Heavy- and light-chain contacts on a VapC-family toxin

The antibody covers a mostly helical patch near the start of the target chain, together with a second helical stretch further along. Leucines there sit among arginines, lysines, aspartates and glutamates, so a binder meets both greasy and charged ground. The target is a type II toxin-antitoxin system VapC family toxin from Phaeodactylibacter sp.; proteins of this family are typically RNA-cutting enzymes. Every structure and every verdict on binding below comes from a computed prediction, not a measurement.

Target sequence: MKIILDVSAAFAVVTGAPGDRQFLPSLESAAQVSAPDLFYSEATNAAWKFHHIEGVAPDESLKLAEKVIGLVDIFFPTGPLWRAALELACRLEHPAYDCYYLVLAQQLEATLLTSDKRLVRKAKILGISTIGPEGPTS
Starting antibody, heavy chain then light chain: VH: QVQLQQSGPELVRPGVSVKISCKGSGYTFTKYAMHWVKQSHAESLEWIGVIDPLLGVTNYNQKFKDKATMTVDISSSTAYLELARLTSEDSAIYYCARSLFWTSPLKYWGQGTLVTVSS VL: DIVMTQTPKFLLVSAGDKVTITCKASQSIDNFLTWYQQKPGQSPKLLIYYATKRFTGVPDRFTGSGYGTDFTFTISTVQAEDLAVYFCQQVYGFPFTFGGGTKVEIK

Computed backbone of the complex, before any changes:
Amino acid sequence: MKIILDVSAAFAVVTGAPGDRQFLPSLESAAQVSAPDLFYSEATNAAWKFHHIEGVAPDESLKLAEKVIGLVDIFFPTGPLWRAALELACRLEHPAYDCYYLVLAQQLEATLLTSDKRLVRKAKILGISTIGPEGPTS
Amino acid sequence: QVQLQQSGPELVRPGVSVKISCKGSGYTFTKYAMHWVKQSHAESLEWIGVIDPLLGVTNYNQKFKDKATMTVDISSSTAYLELARLTSEDSAIYYCARSLFWTSPLKYWGQGTLVTVSS
Amino acid sequence: DIVMTQTPKFLLVSAGDKVTITCKASQSIDNFLTWYQQKPGQSPKLLIYYATKRFTGVPDRFTGSGYGTDFTFTISTVQAEDLAVYFCQQVYGFPFTFGGGTKVEIK
């Protein structure tokens, strides 16, 4: 199974957040975990919020980001993806940052893992295989 | 090739401590969790605990909370299990085992370290 | 603690026989159940994870099933090299407890 990992799902499994268990079987059996390289920027900002909002020490925020980033096997540069991501963003009326994940999931025929309900809904409109809040609950 | 190489057998007297090592190779040491398991006899496996090498967080089986201490040295890719105040009931084979997540299967195991406490 | 009750404790079988081992959890563990094989003088080896998934290189004769509290491990046609102790383990809740083991011997 090929996986596209969203930052929200990555933090959920690292921190043990509610709903993290739905991601574990697919991550355990994955042949390849991929993300667009903007994942670095998003993970860095999310780890900084742990420090800024929840008072986590700077060194611990660095370790948290390192753990989250370490879940991804292959990062894909976003440069080749920008045109397709913008086209999807306009079509779906959805932020372009998330659409990089959708474009990559389509190109690799991969399953998208995300804790973001809105992204799950948009992925399903596109026929992208997903695991998330509205995924395998049936 | 993933390998977990444990330290050699220990023959010790009651009341002392022992520190067992488990060196990980062939993978990124900080990406995976390390577990410790006690085998007192052929049909008795007991989970001691798990440590995340990067975050340094641990979870111990309450039975071993006052007996066992798990640590890591990231620079040498080595996990350690220290057993305190040994008694004959601590005589066992001790394994390290690696998992991806804490709630994950133990996919790779060390060869085991025999600890014998003689009276 | 989640108690894993593994049965039977011992099986004496002939090559080609079907082996069935069960584990019952004291509470639901969803599919967070693992099966290990330990041959004499060796470390445990993973066979089945998440109740049903075979680990890489595990032969098709080894299968697992179950969800919730009742789990089954099967060897469809046992071979001489399958002589071992088999363990289940839950990885649902701390501490991650093992079953009592099943020793499989070949006549």

Residues are numbered sequentially along each chain. In the starting model, heavy-chain F101 sits among target V13, L24, L27 and L71, while L54 and L55 lie on the lysine-rich helix around K63 and K67. Heavy-chain D52 pairs with target K67, and K107 with target E28. On the light chain, Y50 covers target L24, P25 and E28, and Y92 lies against R21. Each round changes the working design, the best so far.

1. Heavy-chain T103->R, in CDR-H3, makes predicted binding stronger, and it enters the working design. T103 only grazes target R21 and L24. R103 lies against both and forms a salt bridge with target D20, although it also sits near the like-charged R21. The likely benefit is the new charge pairing with D20. Heavy-chain K107 gives up a side-chain hydrogen bond to the backbone of E28, but keeps its salt bridge there.

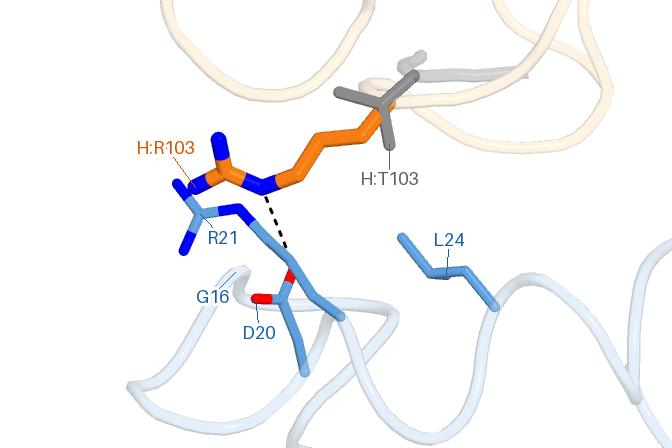
Heavy-chain T103->R, with the old side chain in gray, the new one in orange and target residues G16, D20, R21 and L24 in blue. Dashes in these pictures mark polar contacts in a single prediction; a bond that most other predictions lack is treated as absent in the text.

2. Variant heavy-chain R103->N + light-chain G93->D, pairing CDR-H3 with CDR-L3, scored against the target: no change in predicted affinity, so the working design stands. N103 loses the salt bridge with target D20 and the contact with R21, keeping only L24. D93, like G93 before it, makes only marginal contact with R21. The contacts don't explain why so much can be lost at no predicted cost, and the pairing hides any opposing effects.

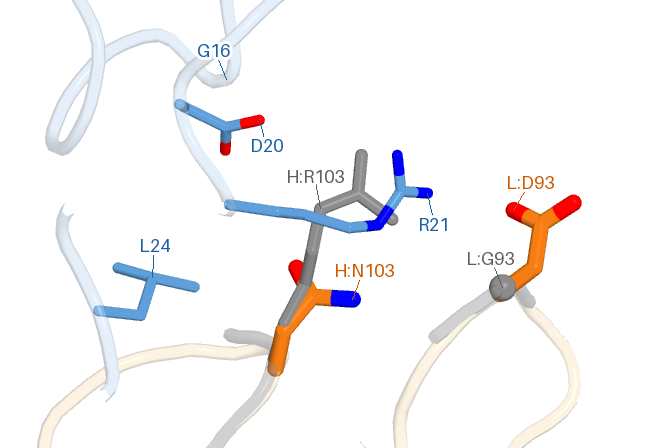
Heavy-chain R103->N and light-chain G93->D, near target residues G16, D20, R21 and L24.

3. The modeled complex suggests that light-chain Y49->F, a framework mutation, does not change binding to the target versus the working design, which is kept as it is. Both side chains rest against target E28. The two differ only by tyrosine's hydroxyl, so the aromatic ring is probably what matters most here.

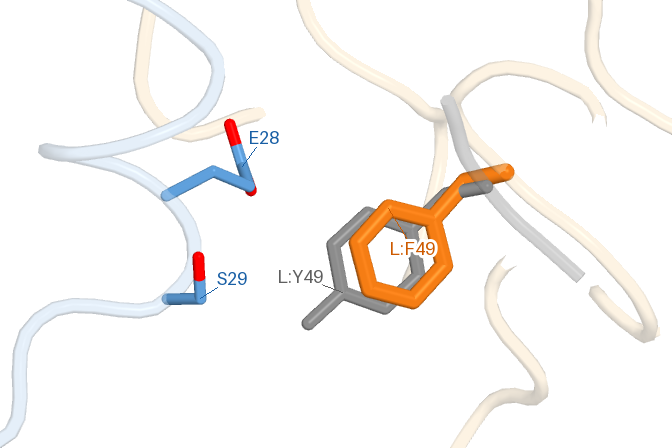
Light-chain Y49->F, near target residues E28 and S29.

4. The heavy-chain F101->E variant, changed in CDR-H3, has a predicted grip on the target far looser than before, and it is dropped. F101 fills a greasy site formed by target V13, L24, L27 and L71. E101 still reaches V13 and L24 but loses L27 and L71, and it brings a negative charge close to target D20. A charged side chain is probably a poor replacement for an aromatic one among these hydrophobic residues.

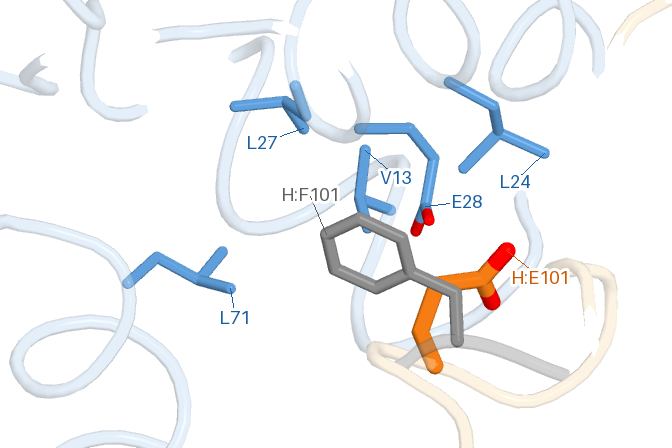
Heavy-chain F101->E, near target residues V13, L24, L27, E28 and L71.

5. Light-chain Y50->L, in CDR-L2, probably impairs binding, with a large predicted loss, and is not carried forward. Y50 spans target L24, P25 and E28, whereas L50 holds only P25. Heavy-chain K107 and light-chain Y49 also lose their packing against E28. Leucine is probably too small to cover the surface that tyrosine does.

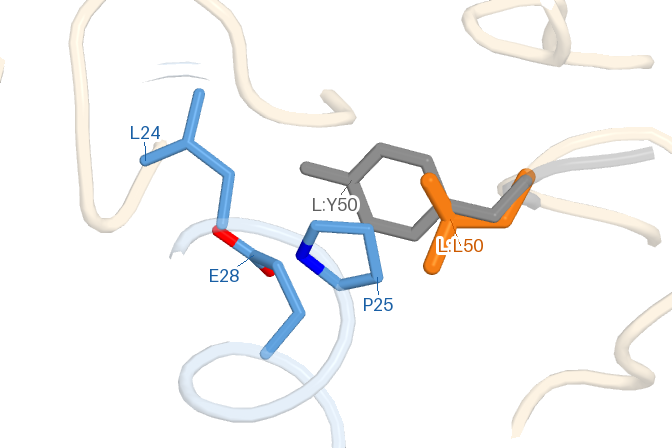
Light-chain Y50->L, near target residues L24, P25 and E28.

6. Heavy-chain L55->S + P105->I, joining CDR-H2 and CDR-H3, makes predicted binding much weaker, and the working design stays put. Beforehand, L55 lies against target K63 and P105 against E28. The variant's model is too uncertain to show what replaces those contacts. Serine offers far less greasy surface than leucine, which may contribute, but the round cannot divide the loss between the two mutations.

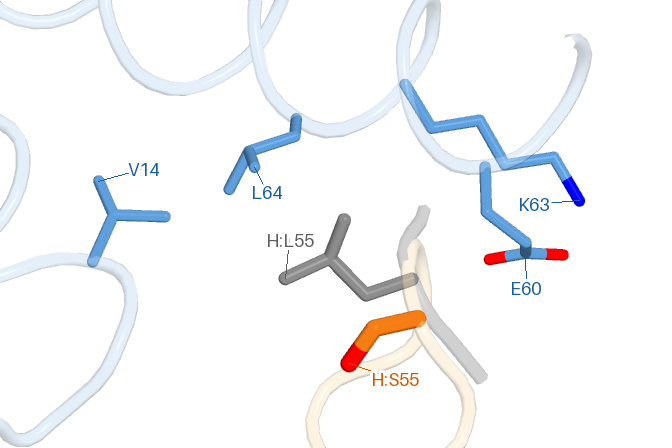
Heavy-chain L55->S, near target residues V14, E60, K63 and L64.

7. Variant heavy-chain D52->W, in CDR-H2, scored against the target: a large predicted loss in affinity, so D52 is retained. D52 forms a salt bridge with target K67. Tryptophan carries no charge and cannot make that pairing, which is the likeliest reason for the loss. No reliable placement emerges for W52, so its own contacts remain unknown.

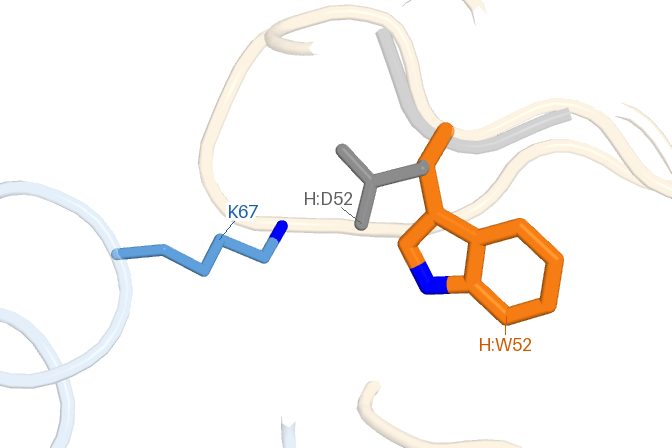
Heavy-chain D52->W, laid onto the earlier design's pose, near target residue K67.

8. The modeled complex suggests that heavy-chain L54->R, in CDR-H2, greatly loosens binding to the target versus the working design, and L54 stays. L54 lies across target K63, E66 and K67. R54 still touches both lysines and even gains a salt bridge with E66. The new positive charge beside two lysines probably costs more than that one pairing returns.

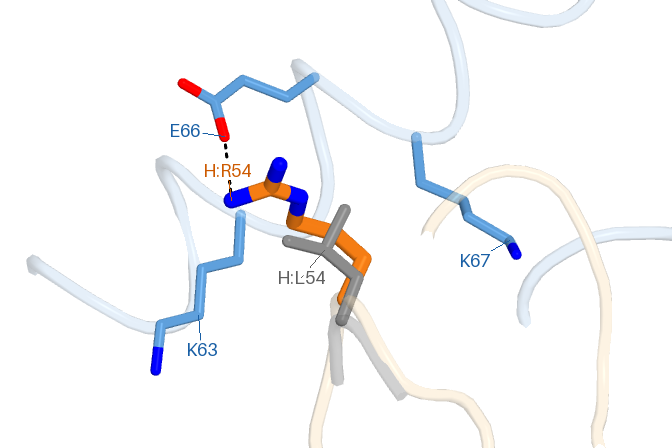
Heavy-chain L54->R, near target residues K63, E66 and K67.

9. The heavy-chain L100->P variant, changed in CDR-H3, has a predicted grip on the target far looser than before, and it is set aside. Both L100 and P100 rest against target E28, so the direct contact looks preserved. Around it, though, heavy-chain P105 and K107 and light-chain Y49 all lose packing on E28, while F101 gains some. Proline's rigidity may disturb the loop, an inference the contacts only partly support.

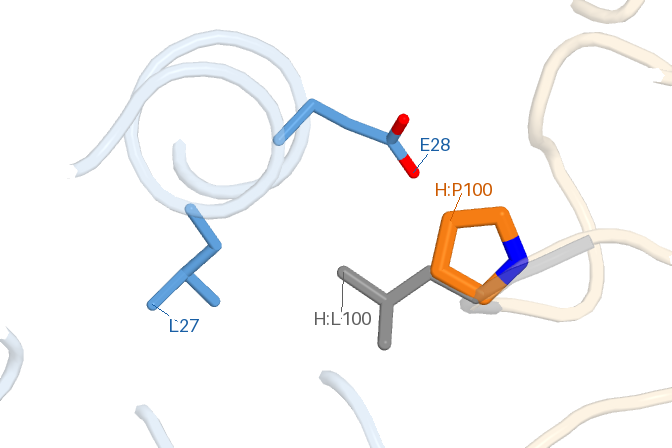
Heavy-chain L100->P, near target residues L27 and E28.

10. Heavy-chain W102->R + light-chain N31->Q, in CDR-H3 and CDR-L1, probably improves binding, by the model's prediction, and both mutations join the working design. Neither W102 nor N31 has a steady target contact. R102 gains a side-chain hydrogen bond to the backbone of target V14, while Q31 merely brushes P25. Arginine's polar, extended side chain plausibly helps, but the mutations came together and their shares cannot be separated. Heavy-chain R103 loses its packing on L24, and P105 its packing on E28.

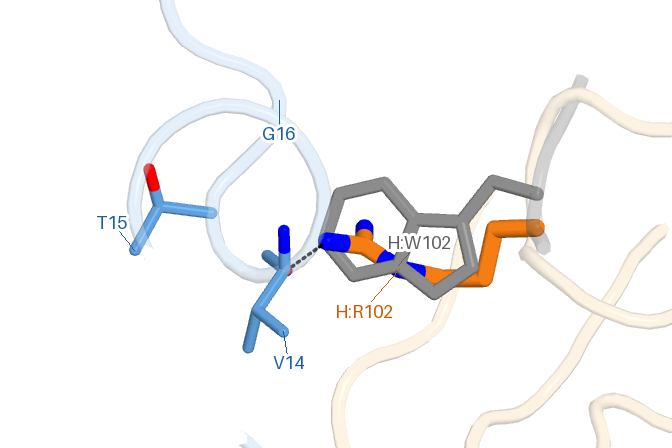
Heavy-chain W102->R, near target residues V14, T15 and G16.

11. Heavy-chain D52->Q, again in CDR-H2, makes predicted binding much weaker, and the aspartate is kept. The original residue pairs with target K67 through a salt bridge. Glutamine is polar but uncharged, so the missing negative charge is again the likeliest explanation. The model gives no dependable position for Q52.

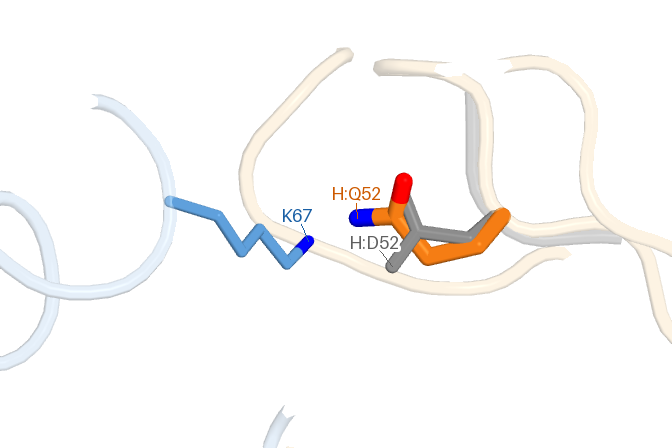
Heavy-chain D52->Q, laid onto the earlier design's pose, near target residue K67.

12. Variant light-chain Y50->R + Y92->V, in CDR-L2 and CDR-L3, scored against the target: a large predicted loss in affinity, and neither mutation is kept. R50 retains P25 but loses target L24 and E28. V92 still lies against R21, yet the backbone hydrogen bond from position 92 disappears. Heavy-chain K107 also loses its salt bridge with E28. Swapping two aromatic rings for unlike side chains probably opens up this side of the interface, though the blame cannot be apportioned.

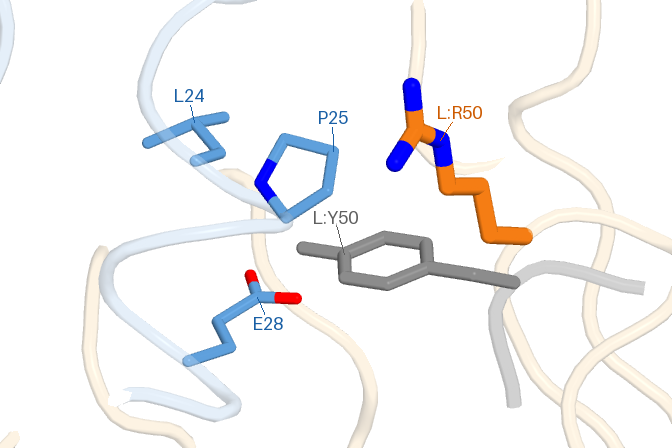
Light-chain Y50->R, near target residues L24, P25 and E28.

13. The modeled complex suggests that heavy-chain K31->W, in CDR-H1, loosens binding to the target versus the working design, so K31 remains. K31 lightly meets target K67 and G70; W31 lightly meets K67 alone. Heavy-chain L55 loses its contact with K67, and the R102 hydrogen bond moves from the backbone of V14 to that of T15. Tryptophan's bulk may unsettle its neighbors while earning little contact itself.

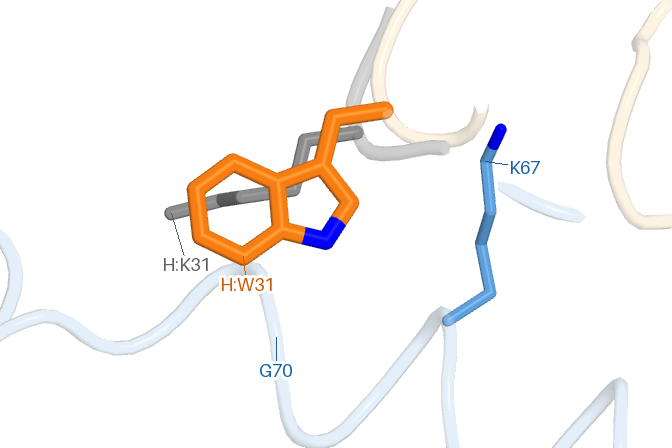
Heavy-chain K31->W, near target residues K67 and G70.

14. The heavy-chain Y32->E variant, also changed in CDR-H1, has a predicted grip on the target no tighter or looser than before, and the working design is unchanged. Y32 and E32 both make only slight contact with target K67, which probably explains why the swap matters little. Heavy-chain S104 loses its hydrogen bond to E28 and K107 its packing there, with no net predicted cost.

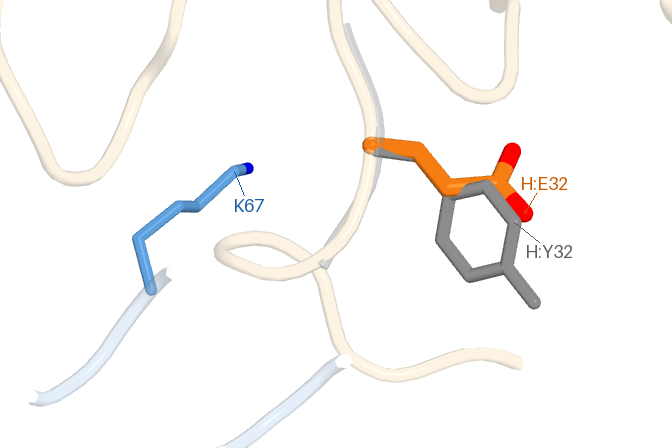
Heavy-chain Y32->E, near target residue K67.

15. Heavy-chain K31->N + light-chain Y50->W, in CDR-H1 and CDR-L2, probably impairs binding, with a large predicted loss, and is not adopted. N31 keeps a faint contact with target K67 but loses G70. W50 still covers L24, P25 and E28, while light-chain F32 loses its contact with L24. Tryptophan's extra size may crowd that neighbor, but the listed contacts don't fully account for the loss, and the two mutations cannot be separated.

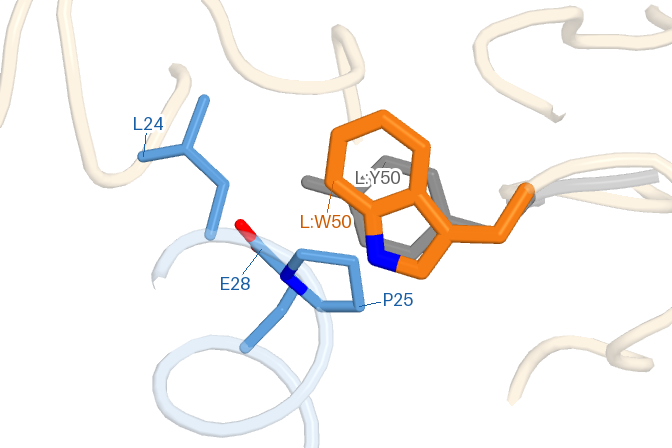
Light-chain Y50->W, near target residues L24, P25 and E28.

16. Light-chain Y50->D + Y92->R, in CDR-L2 and CDR-L3, makes predicted binding much weaker, and both tyrosines stay. Y50 covers target L24, P25 and E28, and Y92 lies against R21. The mutations would place a negative charge near E28 and a positive one near R21, so like-charge repulsion is a reasonable suspicion at both sites. The model yields no trustworthy pose to test it, or to separate the two.

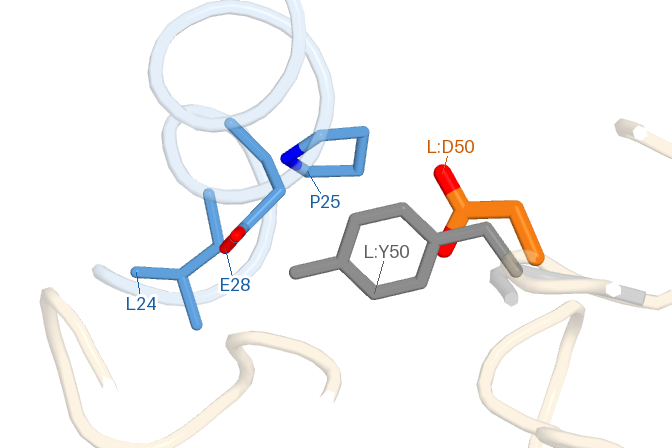
Light-chain Y50->D, laid onto the earlier design's pose, near target residues L24, P25 and E28.

17. Variant heavy-chain P105->R, in CDR-H3, scored against the target: a large predicted loss in affinity, so P105 is kept. In the working design P105 has only a slight contact with target E28, and R105 cannot be placed with confidence. Arginine could in principle pair with E28, so the contacts don't explain the loss. Replacing a compact, rigid residue with a long, charged one may disturb the loop.

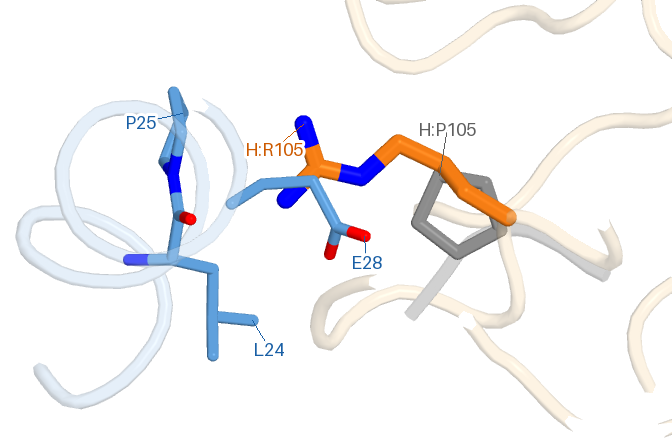
Heavy-chain P105->R, laid onto the earlier design's pose, near target residues L24, P25 and E28.

The best design overall is the one reached with W102->R + N31->Q, which also carries T103->R. Its predicted binding is far stronger than the starting antibody's.

Final antibody, heavy chain then light chain: VH: QVQLQQSGPELVRPGVSVKISCKGSGYTFTKYAMHWVKQSHAESLEWIGVIDPLLGVTNYNQKFKDKATMTVDISSSTAYLELARLTSEDSAIYYCARSLFRRSPLKYWGQGTLVTVSS VL: DIVMTQTPKFLLVSAGDKVTITCKASQSIDQFLTWYQQKPGQSPKLLIYYATKRFTGVPDRFTGSGYGTDFTFTISTVQAEDLAVYFCQQVYGFPFTFGGGTKVEIK

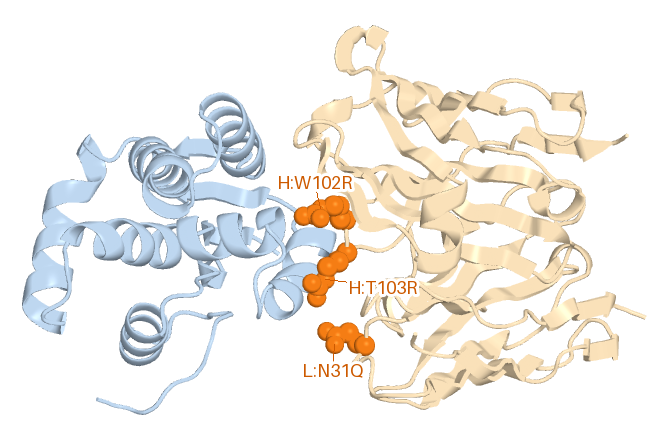
The whole final complex, with the target in pale blue, the binder in pale orange and the side chains that differ from the start as orange spheres.

For this target, the predictions favor a negative charge at heavy-chain position 52, facing target K67: both uncharged replacements cost a great deal. They favor a greasy residue at heavy-chain 54, because arginine does badly there even with a partner in E66. Heavy-chain 101 wants an aromatic side chain among V13, L24, L27 and L71, and glutamate is a poor substitute. Leucine at 100 and proline at 105 are also worth keeping, since L100->P and P105->R each fail alone. L55 looks useful, but was changed only alongside P105.

On the light chain, tyrosine at position 50 is the safest choice over L24, P25 and E28. Leucine fails there alone; arginine, aspartate and tryptophan fail only in company. Y92 is probably worth keeping beside R21, though it was never changed by itself. Position 49 tolerates losing its hydroxyl.

Arginine at heavy-chain 103 helps relative to threonine, yet asparagine matches it when paired with light-chain G93->D, so the D20 salt bridge may not be essential. Arginine at 102 is promising, with credit shared with Q31. At the edge, heavy-chain 32 accepts glutamate, while tryptophan at 31 is best avoided. Overall, the predictions favor matching charge to charge, keeping the greasy and aromatic anchors, and not trusting a new contact to repay the loss of an old one.